# Fitting a minibinder to a lumazine-binding protein

How should a binder cover a surface where oily side chains sit right beside charged ones? Burying nonpolar groups is usually favorable, but taking water away from a charge is costly unless a partner replaces it. This site on a lumazine-binding protein from Actinomycetota posed both problems, across helices, loops and the edge of a strand. All structures and outcomes described here were computed predictions, and none was measured in an experiment.

The target sequence: MNFEQADPAIKKLIADYFEVLHFQDMDLFDKVFHKNCVLYSAQGGELNIRPYDVYREAVANRTSPAELGNTRRDKVLMFDQISPTLALVKPQLEMFGGVMQDYLNIVFLDGQWWVMAKMWEKVGDAE

The starting 63-residue minibinder: MYRVLEVLYVYERDGKKYIIVLARDENGDKYILNIEFDDFMDQVRKGKIKADDESYELIKKLQ

This is the structural model for those sequences.
């Protein structure tokens, strides 16, 4: 599917996702991530599970990519929508010297789109 | 070289105006760009960012 044809609300959600990660705007965080969201990584065979509260605290308490002067190259590599309530987005972004790729499962609930699950890995170093 | 596909929104932070756009590079990769508004306009003038006439007129109205 072509991301440029996605609903405006999906585009807004993904733009806000990138803003949250770069600036660590925690009010915006609460509009992007559903309270039941969980993040997973199994990179290198090491399981990392971050429920919403754990992830929110980690983001809130670290020095932001914006404060560190990290460059931004926020890409959308893949988009697929199953139904009016379920889609997949694959962003790529740079932060903390790394290039990150995610699989975001997004859902439509209570009149808005939410990130409900994220699986992520560091795929390279930022230049 | 980016081509603007869509202006998503404009906002202010710390007294400066920013624009967020969906854009495509020469390889077809899709980006969401967040740029200070004056810098964005400068990059359009320098040809680093391309906007069609309709997008450009919309962007000027947001200035």

The binder met the target with three strands. The first lay against the target's helical residues, including Lys11 and Glu19, the second reached target Phe3, Glu4 and Glu19, and the third made backbone hydrogen bonds with target Asp74 and Val76. Each candidate was made from, and compared with, the best design so far, called the parent sequence. Every replacement was in the binder.

## The target's helical face

Replacing Leu8 with Gln, on the first strand, was predicted to impair binding severely. Leucine had rested against target Lys11, whose long hydrocarbon stem can support nonpolar packing. With glutamine, the binder could not be placed reliably, so the loss of that packing was only a possible cause.

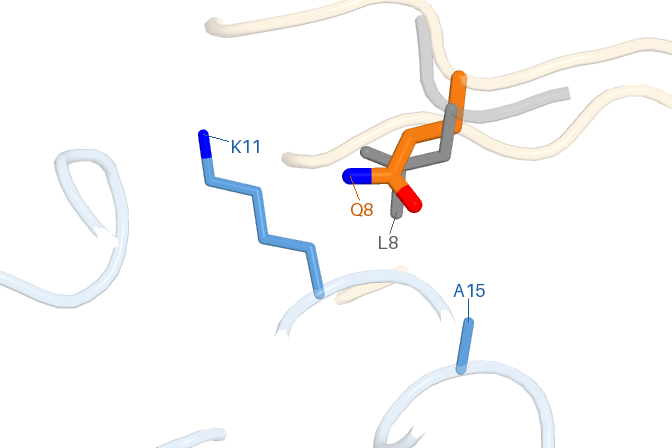
Leu8 to Gln, overlaid on the parent's pose near target Lys11 and Ala15, with the old side chain gray, the new one orange and target residues blue. These views use one predicted model apiece and draw its polar contacts as dashes; the description keeps to bonds found in a majority of the models.

The next candidate combined Tyr9 to Trp with Ile32 to Tyr and was predicted to be very harmful. On the first strand, Tyr9 had touched target Lys12 and hydrogen-bonded to target Asp16. On the third, Ile32 had nestled against target Ile14, Ala15 and Phe18. The larger rings may not have fitted, but no dependable complex emerged, and neither replacement could be blamed alone.

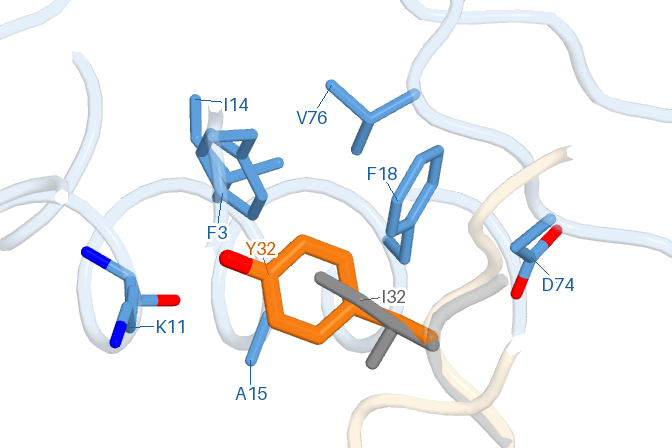
Ile32 to Tyr, overlaid on the parent's pose among target Phe3, Ile14, Ala15 and Phe18.

Ile32 to Glu, on its own, was also predicted to impair binding greatly. The binder's position again became uncertain. Glutamate would have pressed a charge into the nonpolar patch that isoleucine had covered, close to the negative target Asp74, which plausibly explained the loss.

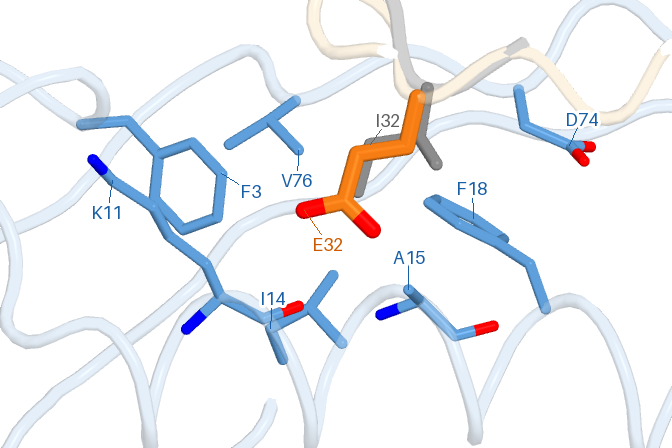
Ile32 to Glu, overlaid on the parent's pose beside target Ile14, Ala15, Phe18 and Asp74.

## Around target Phe3, Glu4 and Lys11

Lys30 to Leu, on the third strand, was predicted to improve binding greatly. Lysine had made a hydrogen bond to target Asn2 and a salt bridge with target Glu4. Leucine gave up both and settled against target Phe3, keeping the backbone hydrogen bond to target Val76. Covering an aromatic ring was probably worth more than polar contacts that compete with water. This candidate became the parent sequence.

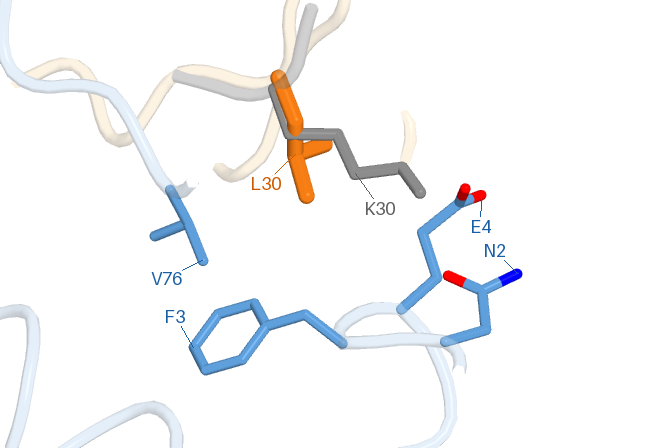
Lys30 to Leu, with target Asn2, Phe3, Glu4 and Val76.

Together, Leu22 to Tyr and Tyr31 to Gln were predicted to be very harmful. Leu22, on the second strand, had leaned on target Phe3 and Glu4, while Tyr31, on the third, had lain against target Arg73 and Lys75. No trustworthy arrangement was found for the candidate. Crowding at one position or lost ring packing at the other could have been responsible.

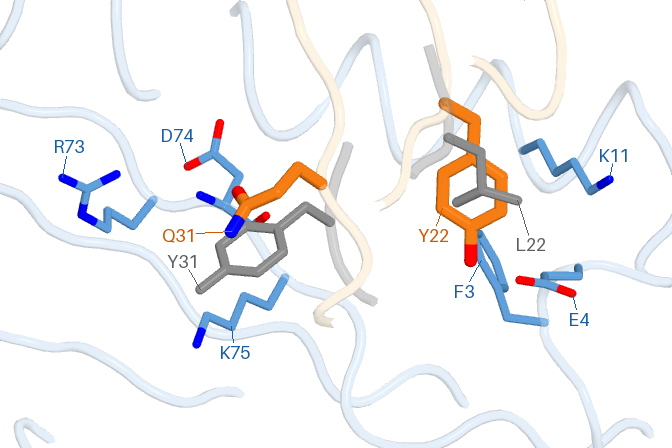
Leu22 to Tyr and Tyr31 to Gln, with target Phe3, Glu4, Arg73 and Lys75.

Leu8 to Asp was predicted to impair binding. The short, charged side chain lost leucine's contact with target Lys11 and formed no lasting salt bridge in return. Binder Tyr9 also lost its packing against target Ala15, as did binder Ile20 against target Glu19, suggesting that the leucine helped seat its neighbors.

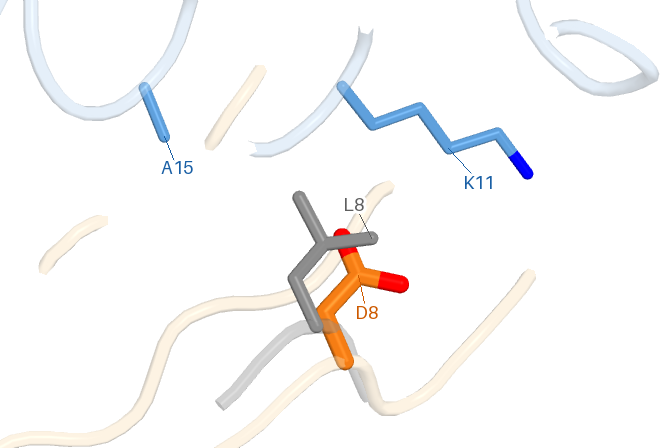
Leu8 to Asp, beside target Lys11 and Ala15.

A candidate pairing Glu6 to Gln with Leu30 to Phe was predicted to impair binding sharply. On the first strand, the salt bridge from Glu6 to target Lys11 became a hydrogen bond. Phenylalanine spread across target Asn2, Phe3 and Glu4, while binder Arg24 lost its salt bridge to that glutamate. The lost charge pairs, the bulkier ring or both may have mattered.

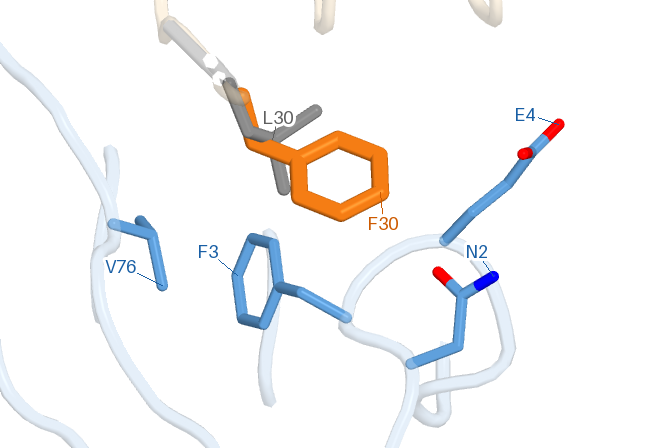
Leu30 to Phe, with target Asn2, Phe3, Glu4 and Val76.

Changing Leu22 to Gln was predicted to be harmful. Where leucine had packed against target Phe3 and Glu4, glutamine only grazed them and target Lys11. A polar amide was probably a poorer cover for the phenylalanine ring.

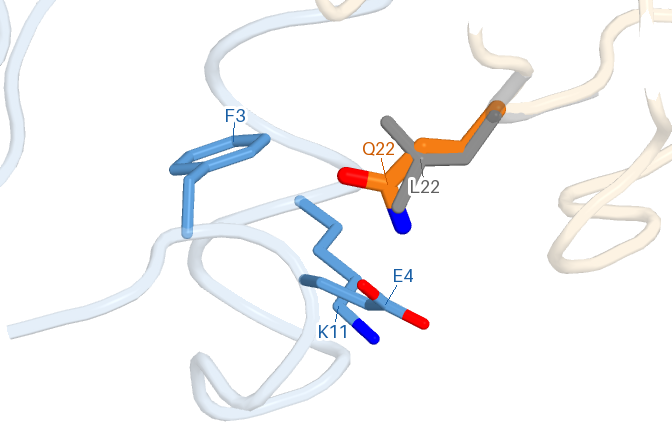
Leu22 to Gln, near target Phe3, Glu4 and Lys11.

## The binder's second strand

Ile20 to Val arrived with Ser55 to Leu, and the pair was predicted to improve binding. Isoleucine had rested on target Glu19, whereas the smaller valine just brushed target Ala15. Position 55, in the binder's second helix, had no persistent target contact before or after. These contacts did not explain the gain or show which replacement produced it. Both were carried into the parent sequence.

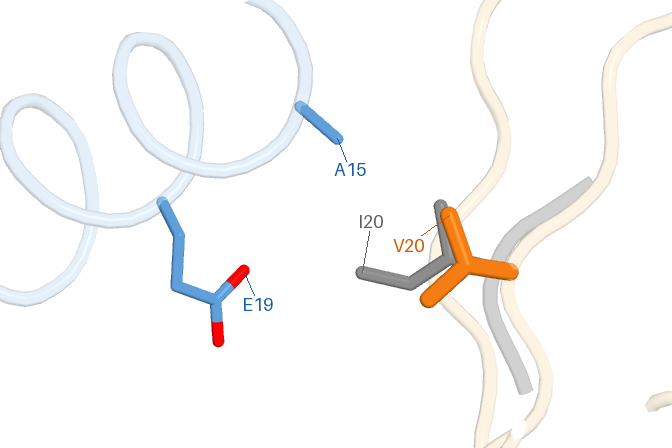
Ile20 to Val, with target Ala15 and Glu19.

Leu22 to Gln, tried in this new background, was again predicted to impair binding. Glutamine kept the packing against target Glu4 but let go of target Phe3, pointing to the aromatic contact as the valuable one.

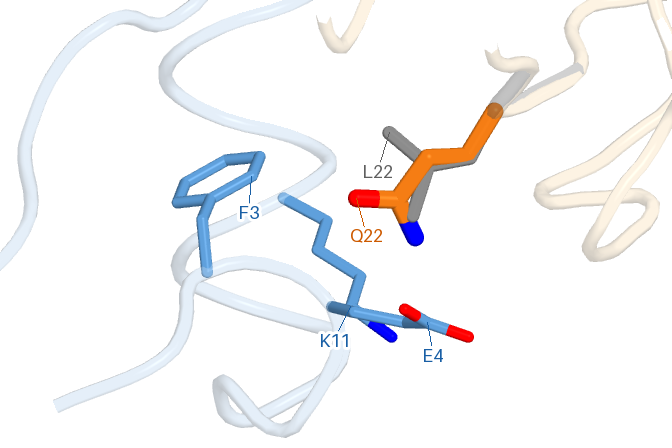
Leu22 to Gln, alongside target Phe3, Glu4 and Lys11.

## The charged rim

Asp29 to Tyr, on the third strand, was predicted to be harmless, with no clear benefit. Aspartate had packed against target Lys75 and formed a salt bridge with it. Tyrosine kept the packing and reached target Leu77, while binder Tyr11 lost its hydrogen bond to target Glu19. Added nonpolar contact may have balanced the polar losses. The parent sequence kept Asp29.

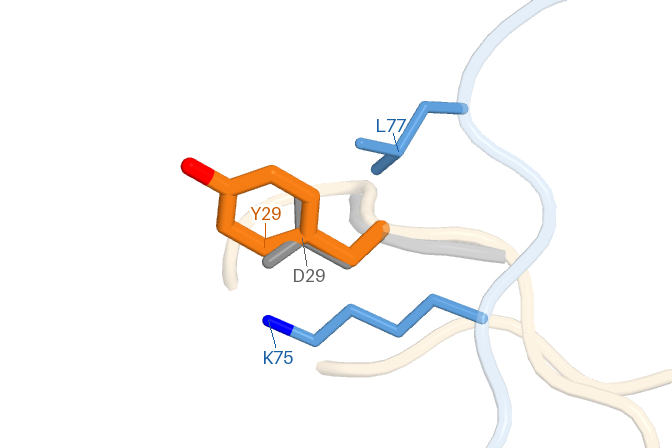
Asp29 to Tyr, with target Lys75 and Leu77.

Predicted binding stayed about the same with Tyr31 to Glu. Tyrosine had lain along target Arg73 and Lys75, hydrogen-bonding to the latter. Glutamate instead formed a salt bridge with target Arg73 and packed against target Asp74 and Lys75. Binder Asp25 gained salt bridges to both basic residues, and binder Tyr2 a hydrogen bond to the arginine. These additions perhaps only repaid the loss of the ring, and the replacement was not kept.

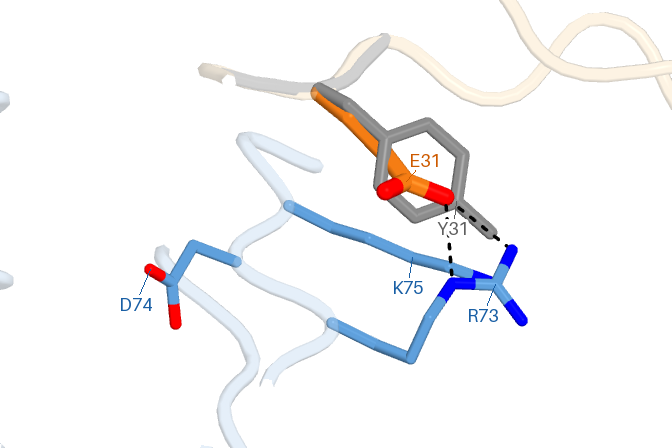
Tyr31 to Glu, beside target Arg73, Asp74 and Lys75.

Arg24 to Val, on the second strand, was predicted to be neutral. Arginine's salt bridge with target Glu4 disappeared, and valine found no regular partner on the target. That charge pair apparently contributed little by itself. The parent sequence was unchanged.

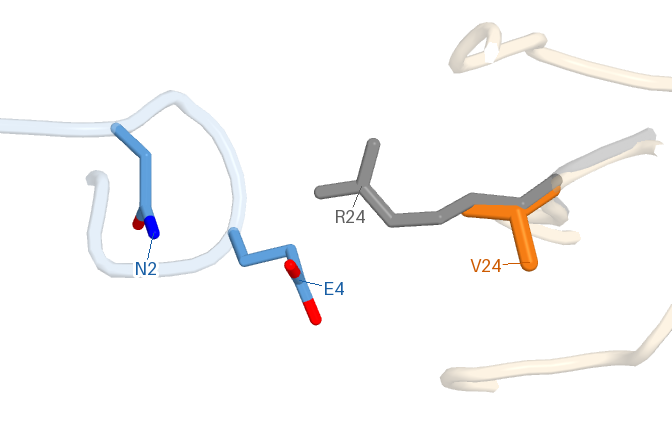
Arg24 to Val, near target Asn2 and Glu4.

## From target Lys11 to Phe23

Leu8 to Gln, now in the current parent sequence, was predicted to be harmful. Glutamine still lay against target Lys11, which binder Leu22 now touched too, but binder Tyr9 lost its hydrogen bond to target Asp16. As with aspartate, a polar residue here seemed to unsettle the neighboring tyrosine.

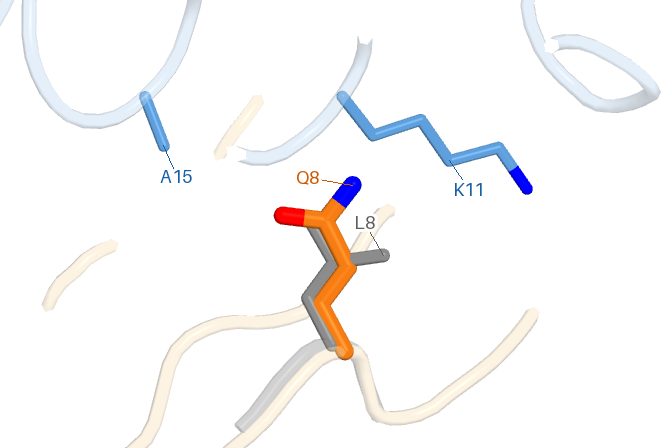
Leu8 to Gln, with target Lys11 and Ala15.

For Leu22 to Glu, the prediction was impaired binding. Glutamate stayed against target Glu4 and gained a salt bridge with target Lys11, but lost contact with target Phe3. The new charge pair apparently could not make up for uncovering the ring, and placing two glutamates together may have added a cost.

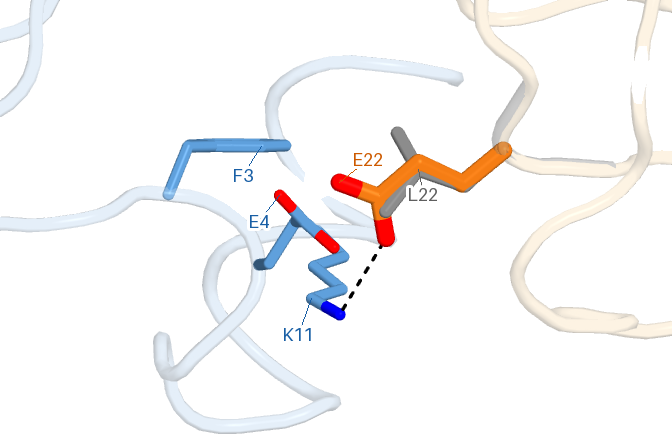
Leu22 to Glu, among target Phe3, Glu4 and Lys11.

Tyr18 to Arg, on the second strand, was predicted to be helpful. Tyrosine had made no consistent target contact, while arginine reached target Phe23, despite approaching the like charge of target Arg72. Binder Tyr11 gained packing against target Glu19, and binder Arg13 against target Glu19 and Asp25. A closer fit across this end of the site probably outweighed any repulsion. The candidate became the parent sequence.

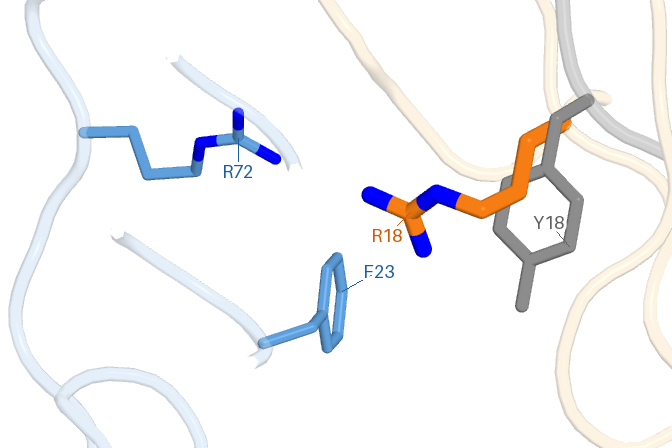
Tyr18 to Arg, with target Phe23 and Arg72.

## The two ends of the site

Combining Arg13 to Lys with Leu30 to Lys was predicted to impair binding. On the first strand, Arg13 had touched target Phe23 and formed salt bridges with target Glu19 and Asp25. Lysine, lacking arginine's broad, forked tip, kept only the phenylalanine contact. At the other end, binder Lys30 traded packing against target Phe3 for a salt bridge with target Glu4, and binder Tyr31 gained a hydrogen bond to target Lys75. Either replacement could have contributed to the decline.

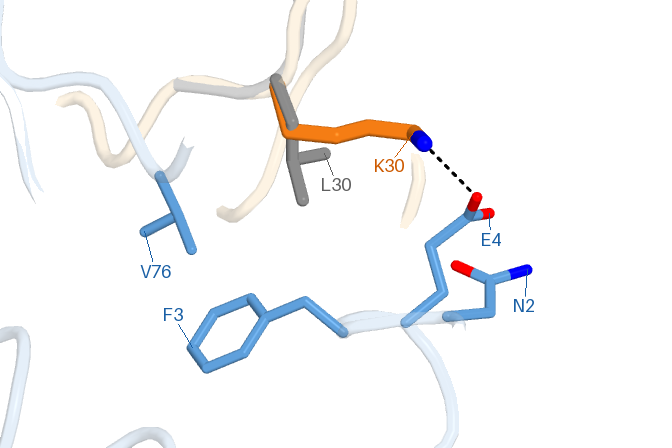
Leu30 to Lys, with target Asn2, Phe3, Glu4 and Val76.

Asp29 to Lys, together with Leu30 to Lys, was predicted to be severely harmful. This candidate had no reliable placement, so its contacts were unknown. It put a positive charge where aspartate had paired with target Lys75 and removed the leucine from target Phe3, two costs that may have compounded.

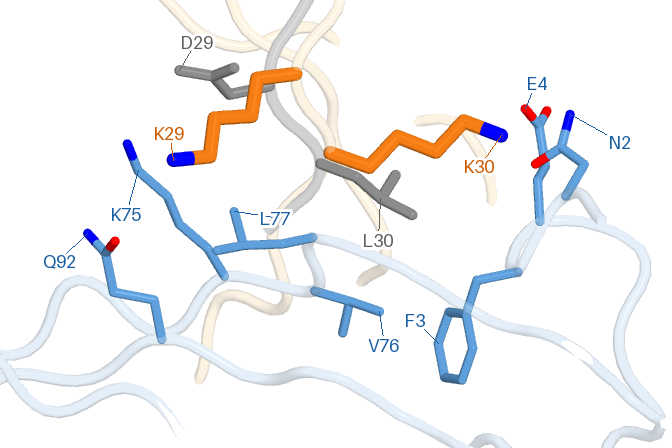
Asp29 to Lys and Leu30 to Lys, overlaid on the parent's pose near target Phe3, Glu4, Lys75 and Val76.

Leu5 to Asn, on the first strand, was predicted to leave binding essentially unchanged. Packing against target Glu4 gave way to a hydrogen bond with the same residue, and binder Leu22 picked up contact with target Lys11. Either kind of interaction seemed acceptable here, and the parent sequence kept Leu5.

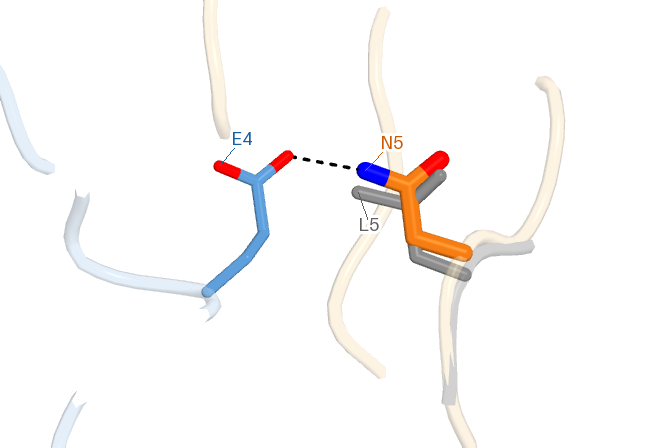
Leu5 to Asn, beside target Glu4.

## The whole interface

The best design was the candidate that introduced Tyr18 to Arg, which also carried Lys30 to Leu, Ile20 to Val and Ser55 to Leu. It was predicted to bind far better than the starting design, with a confidently modelled interface.

Its sequence: MYRVLEVLYVYERDGKKRIVVLARDENGDLYILNIEFDDFMDQVRKGKIKADDELYELIKKLQ

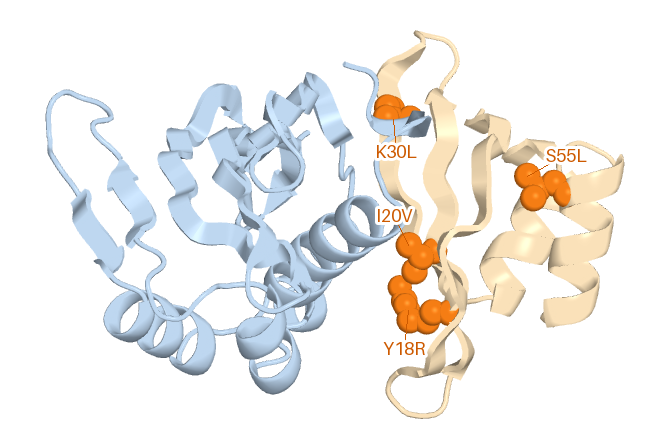
The final complex, with the target pale blue, the binder pale orange and the side chains that differ from the start shown as orange spheres.

The predictions favored aliphatic side chains at the heart of the interface: binder Leu22 and Leu30 on target Phe3, binder Ile32 against target Phe3, Ile14, Ala15 and Phe18, and binder Leu8 along target Lys11. Binder positions 30 and 32 also supplied the backbone hydrogen bonds to target Val76 and Asp74.

Around that center, they favored arginine at binder position 18, against target Phe23. The best design also kept binder Arg13 paired with target Glu19 and Asp25, binder Glu6 with target Lys11, and binder Tyr9 with target Asp16, although none of the three was changed alone. Binder positions 5, 24, 29 and 31 were more forgiving, accepting Asn, Val, Tyr and Glu respectively, one at a time.

The predictions argued against polar or charged side chains at binder positions 8, 22, 30 and 32, even where a salt bridge was on offer. Aromatic rings at 22, 30 and 32 and lysine at 29 also fared badly, though each was tried only alongside another replacement. Above all, the modelled site favored keeping its nonpolar surface covered with leucine and isoleucine and leaving charge pairs to the rim.